# Designing a minibinder against an archaeal SRPBCC protein

The target is an SRPBCC family protein from a Candidatus Bathyarchaeota archaeon, possibly a single domain of it. Its binding site spans helices, strands and loops, mixing nonpolar side chains with charged ones.

Target sequence: MSKPQTKHNNAIRESRESCSKILIEVLSIDERDQMDHIEKTIEIKASLEKVWDLISNVERIPEWAKGYTEKETITSKQRRGKGVTTHEVGVAFGKLYEKDFTITEWVEKKKIVFESVSGWPWKGLWAMKPVKNGTMFTYAVDFELPFVVPRLKEVFRKKYEKLLEEWLQNIKTILEK

The binder has 63 residues and meets the site with two helices and their adjoining loops.

Starting binder: MTLREFLEEAEDEIYALAERTYREYERRGVRVEASREETVRRLAEQVKDYYERKFIEGLGLRQ

All structures and effects here are computed rather than measured, with each outcome drawn from a comparison of predicted interfaces. Each variant makes swaps in the reference, the best binder so far, beginning with the starting design. Swapped residues always belong to the binder, and the partners they contact belong to the target.

## 1. p.Leu7Pro/p.Glu24Lys/p.Gln46Leu/p.Tyr51Phe

Leu7 touches target Leu152, Glu24 meets Ile22, Gln46 meets Leu23, and Tyr51 lies against Phe147, Val149 and Leu152. What happens when all four helical positions change?

Result: The variant ranks far worse. It cannot be placed reliably on the target, so there are no contacts to interpret. Proline may disrupt the first helix, but its effect is not isolated.

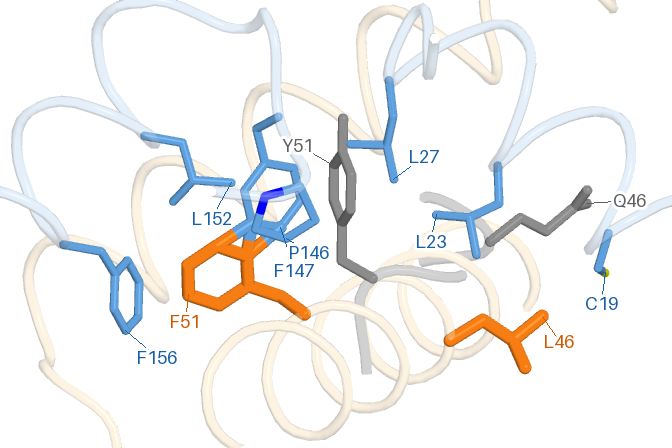
The p.Tyr51Phe/p.Gln46Leu swaps near target Phe147 and Leu23, with old side chains gray, new ones orange and target residues blue. Here and below, any dashes link polar atoms that lie close in one sampled model; the text goes by what most predictions agree on, which may be fewer bonds.

## 2. p.Glu9Asp/p.Phe55Trp/p.Gly58Asn/p.Leu59Asn

Glu9 forms a salt bridge with target Lys159. In the second helix, Phe55 and Leu59 touch a nonpolar patch including Trp120, whose backbone hydrogen-bonds to Gly58. How do these replacements fare?

Result: They are predicted to destabilize the complex. Asp9 loses the bridge, Trp55 shifts to target Phe93, and Asn59 makes only glancing contact. The binder's tail also loses backbone bonds to target Leu96 and Glu98, so several losses may contribute.

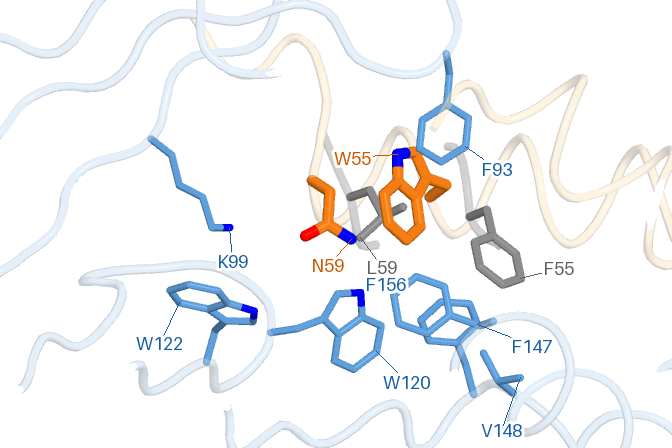
The p.Phe55Trp/p.Leu59Asn swaps beside target Phe93 and Trp120.

## 3. p.Leu7Ala

Leu7, in the first helix, rests on target Leu152. What does shortening it do?

Result: The design ranks worse. Alanine hardly reaches Leu152, and binder Leu3 loses its backbone bond to target Phe93. These losses alone may not account for the decline.

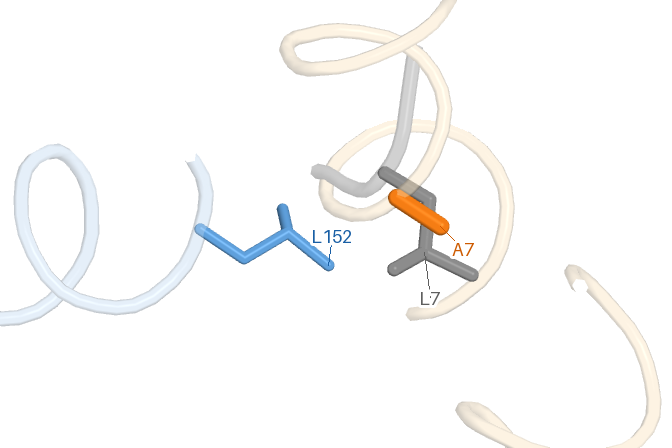
The p.Leu7Ala swap beside target Leu152.

## 4. p.Ala10Gly

One helical turn along, Ala10 also touches target Leu152. What follows from removing its methyl group?

Result: The swap is predicted to stabilize the complex and enters the reference. Gly10 only grazes the target, while binder Glu9 gains a salt bridge to Arg151. Glycine usually costs helix stability, but the freed space may let this helix settle more favorably, even though binder Leu7 no longer presses on Leu152.

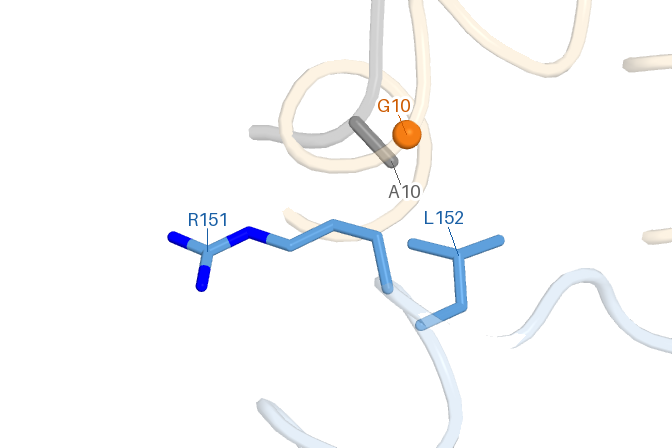
The p.Ala10Gly swap facing target Arg151 and Leu152.

## 5. p.Glu9Trp/p.Glu13Trp/p.Arg28Ser/p.Leu61Gln

Along the first helix, Glu9 pairs with target Arg151, Glu13 bonds to that residue's backbone, and Arg28 pairs with Glu25. Leu61, in the tail, touches Ala92 and Lys95. How does this set compare?

Result: It ranks far worse. The tryptophans make nonpolar contacts, but all three polar links vanish, and Gln61 leaves its former partners. The added bulk probably cannot compensate.

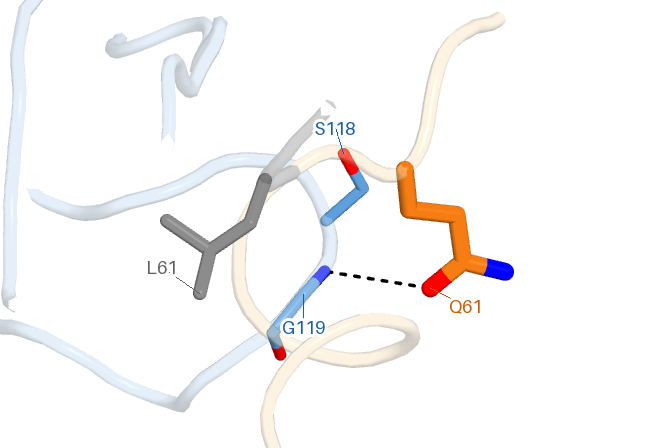
The p.Leu61Gln swap near target Ser118 and Gly119, with the old binder overlaid on the new pose.

## 6. p.Glu9Val/p.Glu24Thr/p.Arg31Lys/p.Leu61Val

Glu9 bridges to target Arg151, Glu24 touches Ile22, and Leu61 meets Ala92 and Lys95. Loop residue Arg31 has no lasting partner. What is the combined effect?

Result: The swaps are predicted to destabilize the complex. Thr24 keeps Ile22 and Lys31 stays free. Val9 trades the salt bridge for a hydrogen bond from its backbone, and Val61 merely brushes Leu96, making these two the likelier causes.

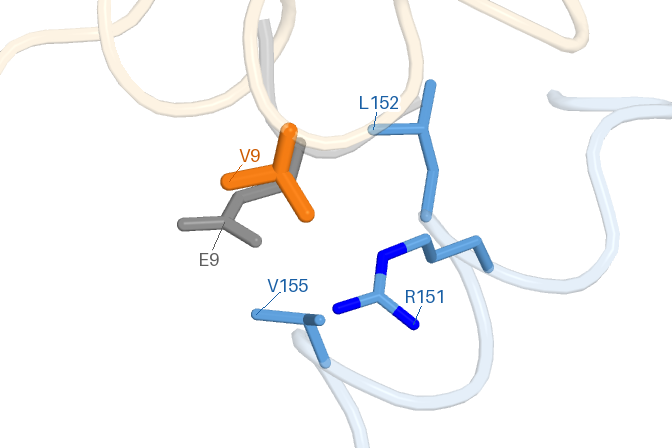
The p.Glu9Val swap beside target Arg151 and Val155.

## 7. p.Val32Pro

Val32 lies between the helices, without consistent target contact. Does a more rigid residue matter here?

Result: The ranking is about the same, and the reference stands. Proline likewise finds no steady partner, which may explain the tolerance.

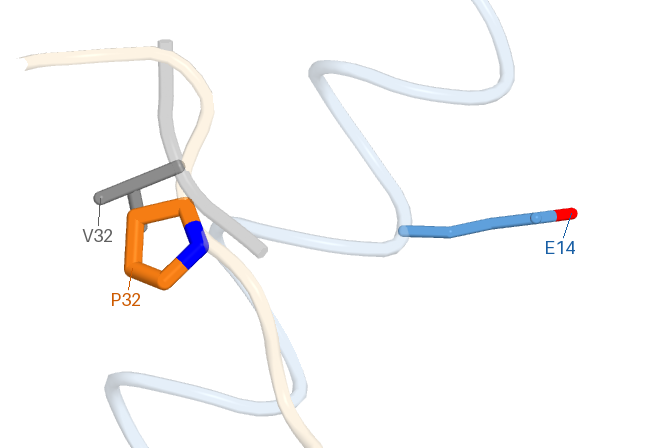
The p.Val32Pro swap near target Glu14.

## 8. p.Gly58Thr

Late in the second helix, Gly58 shares a backbone hydrogen bond with target Trp120. What does adding a side chain do?

Result: This variant ranks worse. Thr58 keeps the bond and leans on Trp120, but binder Lys54 and Phe55 lose target Phe147 and Val148, respectively. A side chain here may push the helix out of position.

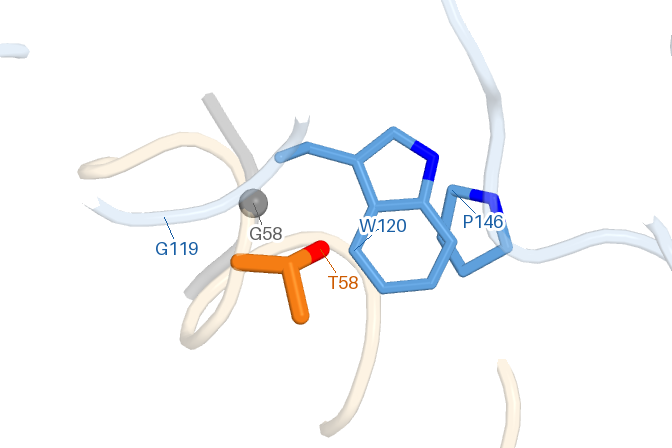
The p.Gly58Thr swap near target Gly119, Trp120 and Pro146.

## 9. p.Thr2Met

Near the binder's amino terminus, Thr2 skims target Phe93. How does the longer methionine do?

Result: Predicted stability is essentially unchanged, so the swap is dropped. Met2 reaches target Gly94, while gains and losses elsewhere appear to cancel.

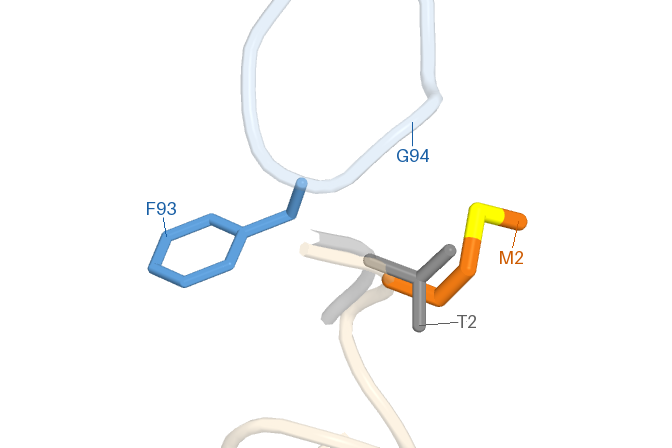
The p.Thr2Met swap beside target Phe93 and Gly94.

## 10. p.Glu9Lys/p.Glu24Ala/p.Tyr25Glu/p.Val47Leu

Glu9 pairs with target Arg151, Glu24 touches Ile22, Tyr25 covers Cys19 and Ile22, and Val47 meets Leu27. Where does this combination rank?

Result: It ranks worse. Leu47 adds Leu23, but Ala24 scarcely reaches Ile22 and Glu25 gives up Cys19. Lys9 loses the salt bridge and may be repelled by Arg151.

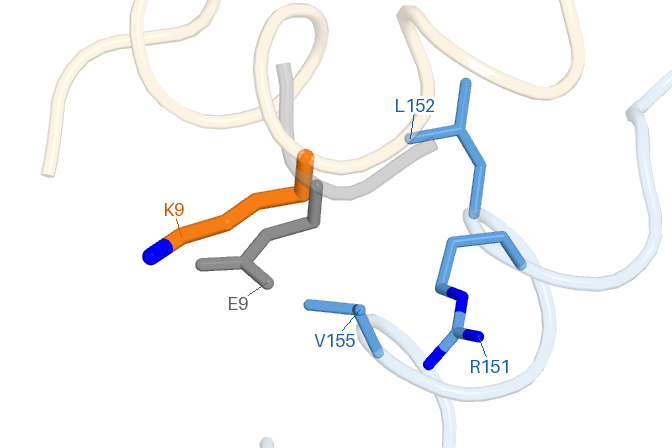
The p.Glu9Lys swap beside target Arg151 and Val155.

## 11. p.Leu59Val

Leu59 ends the second helix against target Phe93, Trp120 and Trp122. How does a smaller nonpolar residue compare?

Result: Valine is predicted to destabilize the complex. It keeps Trp120 and finds Tyr97 but loses the other two rings, suggesting that it is too short to fill this aromatic patch.

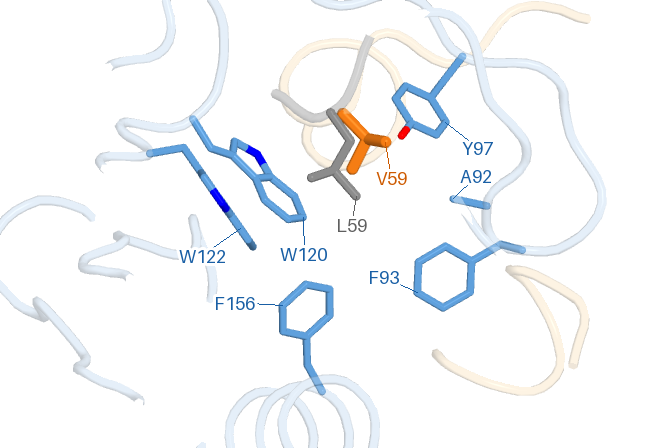
The p.Leu59Val swap among target Phe93, Tyr97, Trp120 and Trp122.

## 12. p.Leu3Ile/p.Glu13Gln/p.Leu59Phe/p.Leu61Phe

Leu3 touches target Phe93, and Glu13 bonds to the Arg151 backbone. Leu59 occupies the aromatic patch, with Leu61 against Ala92 and Lys95. What do these swaps do together?

Result: The design ranks better, and all four are carried forward. Phe59 contacts target Tyr68, Ala92, Tyr97, Lys99 and Trp120, while Phe61 adds Phe93 and Tyr97. Gln13 preserves the hydrogen bond, and Ile3 adds Lys95. Broader aromatic packing is a plausible cause, though no single swap can be credited.

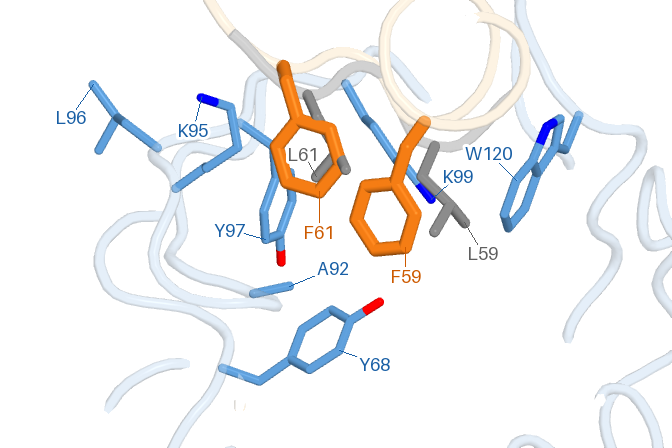
The p.Leu59Phe/p.Leu61Phe swaps among target Tyr68, Ala92, Tyr97 and Trp120.

## 13. p.Glu9Lys/p.Glu33Arg/p.Leu43Ala/p.Phe55Trp

Glu9 pairs with target Arg151, while Glu33 and Leu43 graze His8 and Leu23, respectively. Phe55 nestles among Phe93, Trp120, Phe147 and Phe156. How does the complex respond?

Result: The set is predicted to destabilize it. Arg33 and Ala43 remain peripheral, and Trp55 adds Pro146, but Lys9 again forfeits the salt bridge. Charge reversal or crowding by the larger ring could be responsible.

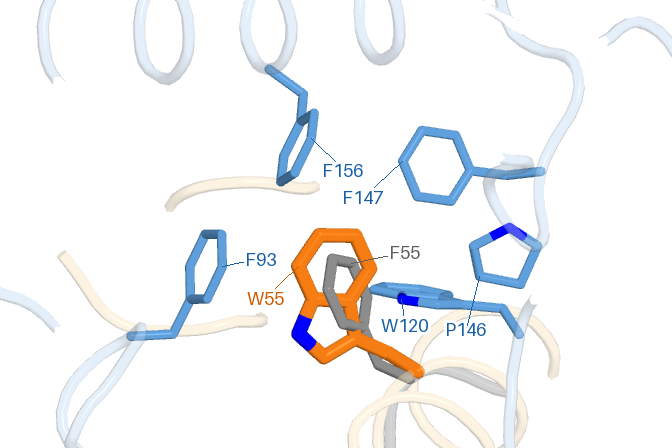
The p.Phe55Trp swap among target Phe93, Trp120, Pro146 and Phe147.

## 14. p.Ile3Leu

Ile3 touches target Phe93 and Lys95. What does restoring the original leucine do?

Result: The rank hardly moves, and isoleucine stays. Leu3 exchanges that packing for a backbone bond to Phe93, apparently an even trade.

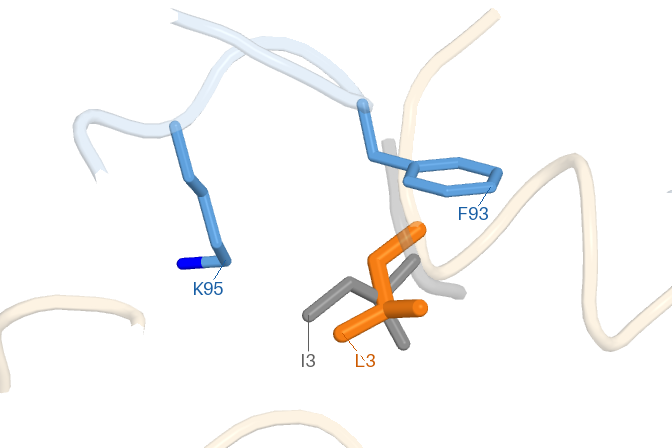
The p.Ile3Leu swap beside target Phe93 and Lys95.

## 15. p.Arg20Asn

Arg20 extends from the first helix to target Val26. What if it becomes shorter and neutral?

Result: The variant ranks about level with the reference, which is retained. Asn20 has no persistent partner, so the arginine's contact probably contributes little.

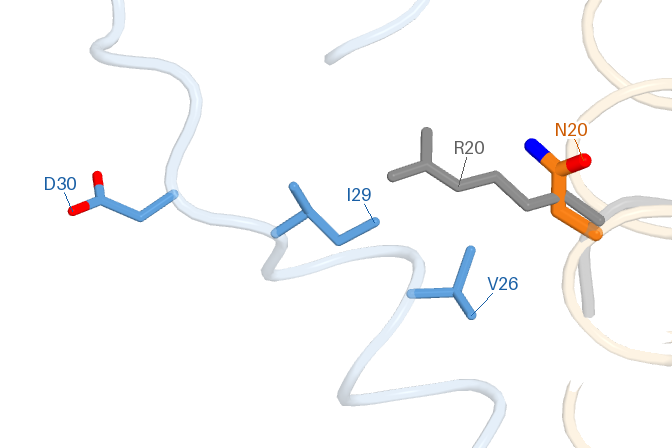
The p.Arg20Asn swap near target Val26 and Asp30.

## 16. p.Val30Ile

Loop residue Val30 lightly touches target Ser15, Cys19 and Ile22. Does an extra carbon make a difference?

Result: No appreciable change is predicted, and valine remains. Ile30 reaches target Glu14, a contact perhaps too peripheral to matter.

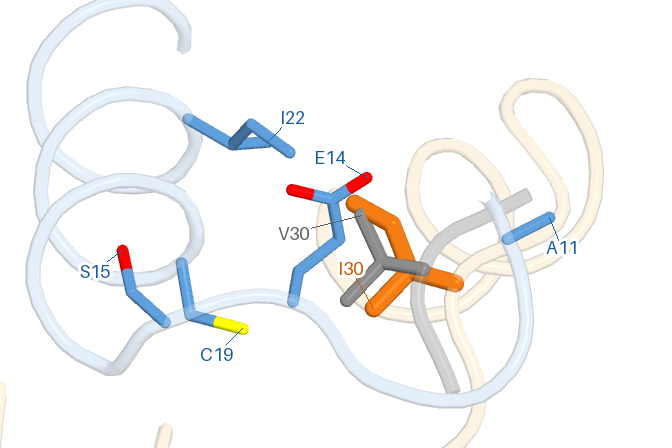
The p.Val30Ile swap near target Glu14, Ser15 and Cys19.

## 17. p.Met1Phe/p.Phe6Met/p.Arg28Met/p.Phe55Thr

Met1 touches target Phe93 and Lys159, and Arg28 pairs with Glu25. From separate helices, Phe6 and Phe55 both contact Phe93, Phe147 and Phe156. What comes of changing all four?

Result: The variant is predicted to destabilize the complex greatly. Phe1 keeps the same partners, but Met6 and Thr55 both lose Phe156, and Met28 cannot form the salt bridge. Thinner packing in the aromatic cluster probably contributes.

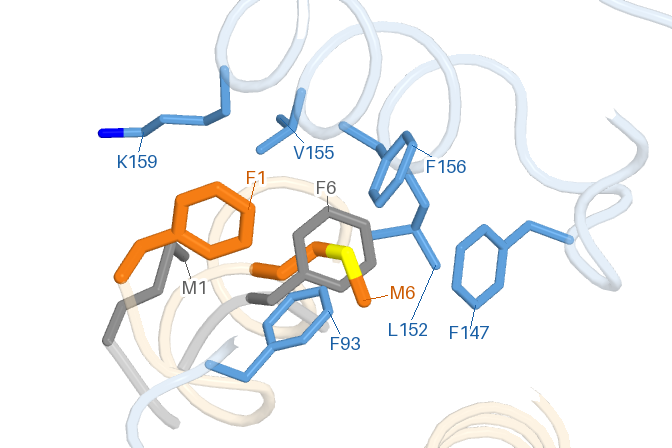
The p.Phe6Met/p.Met1Phe swaps near target Phe93, Phe156 and Lys159.

## 18. p.Tyr51Gln

In the second helix, Tyr51 lies against target Phe147, Val149 and Leu152 and hydrogen-bonds to the Val148 backbone. How does glutamine compare?

Result: It ranks better and joins the reference. Gln51 retains the bond and touches Phe147 and Val148. Binder Ile14 now reaches Val149, and binder Tyr50 gains Val148 and a hydrogen bond to Glu31. The slimmer side chain may let its neighbors approach the target loop.

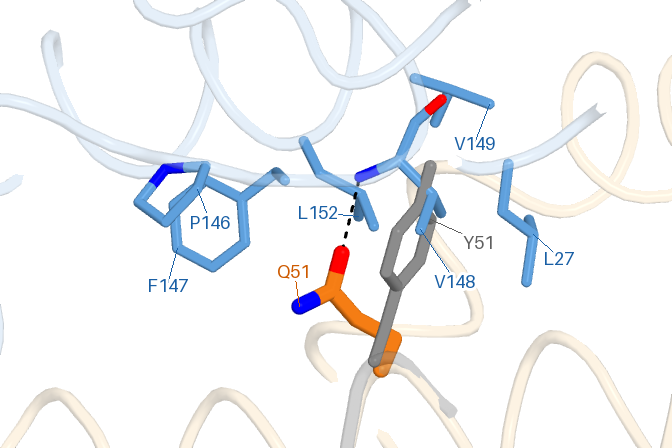
The p.Tyr51Gln swap beside target Phe147, Val148 and Val149.

## 19. p.Phe6His

Phe6, in the first helix, is surrounded by target Phe93, Phe147, Leu152, Val155 and Phe156. What does a different ring do here?

Result: Histidine ranks far worse. It keeps Phe93 and Val155 and reaches Lys159, but loses Phe147, Leu152 and Phe156. A smaller, polar ring seems poorly suited to this oily pocket.

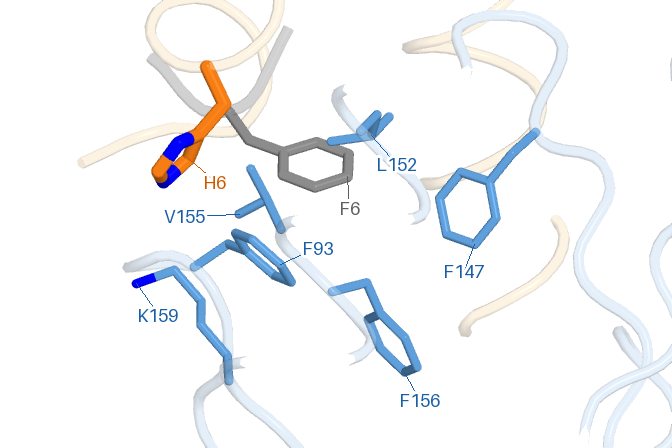
The p.Phe6His swap among target Phe93, Phe147, Leu152 and Phe156.

## The best design and what the target favors

Variant 18 is the overall best. It carries p.Leu3Ile/p.Ala10Gly/p.Glu13Gln/p.Tyr51Gln/p.Leu59Phe/p.Leu61Phe, ranks far better than the start, and has a confidently predicted interface.

Final binder: MTIREFLEEGEDQIYALAERTYREYERRGVRVEASREETVRRLAEQVKDYQERKFIEGFGFRQ

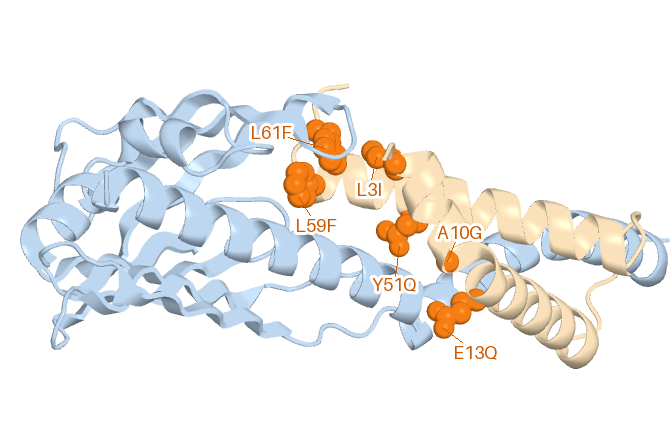
The final complex, with the target pale blue, the binder pale orange and side chains that differ from the start as orange spheres.

The predictions favor phenylalanines against the target's aromatic surface, at binder positions 6, 55, 59 and 61. The evidence is clearest at 6, since support for the other rings comes from combined swaps. Near the target's Phe147 to Leu152 stretch, they favor less bulk at two binder positions: glycine at 10 and a hydrogen-bonding glutamine at 51.

Around this core, the favored binder keeps Glu9 opposite target Arg151, a side chain at 13 that bonds to the Arg151 backbone, and Arg28 opposite target Glu25, although none was tested alone. It also keeps Leu7, Gly58 and the tail's backbone bonds to target Leu96 and Glu98. Binder positions 2, 3, 20, 30 and 32 tolerate the single swaps tried.

The predictions argue against histidine at 6, alanine at 7, a side chain at 58 and a smaller residue at 59. Less directly, they discourage proline in the first helix, a positive charge at 9, and tryptophan or threonine at 55.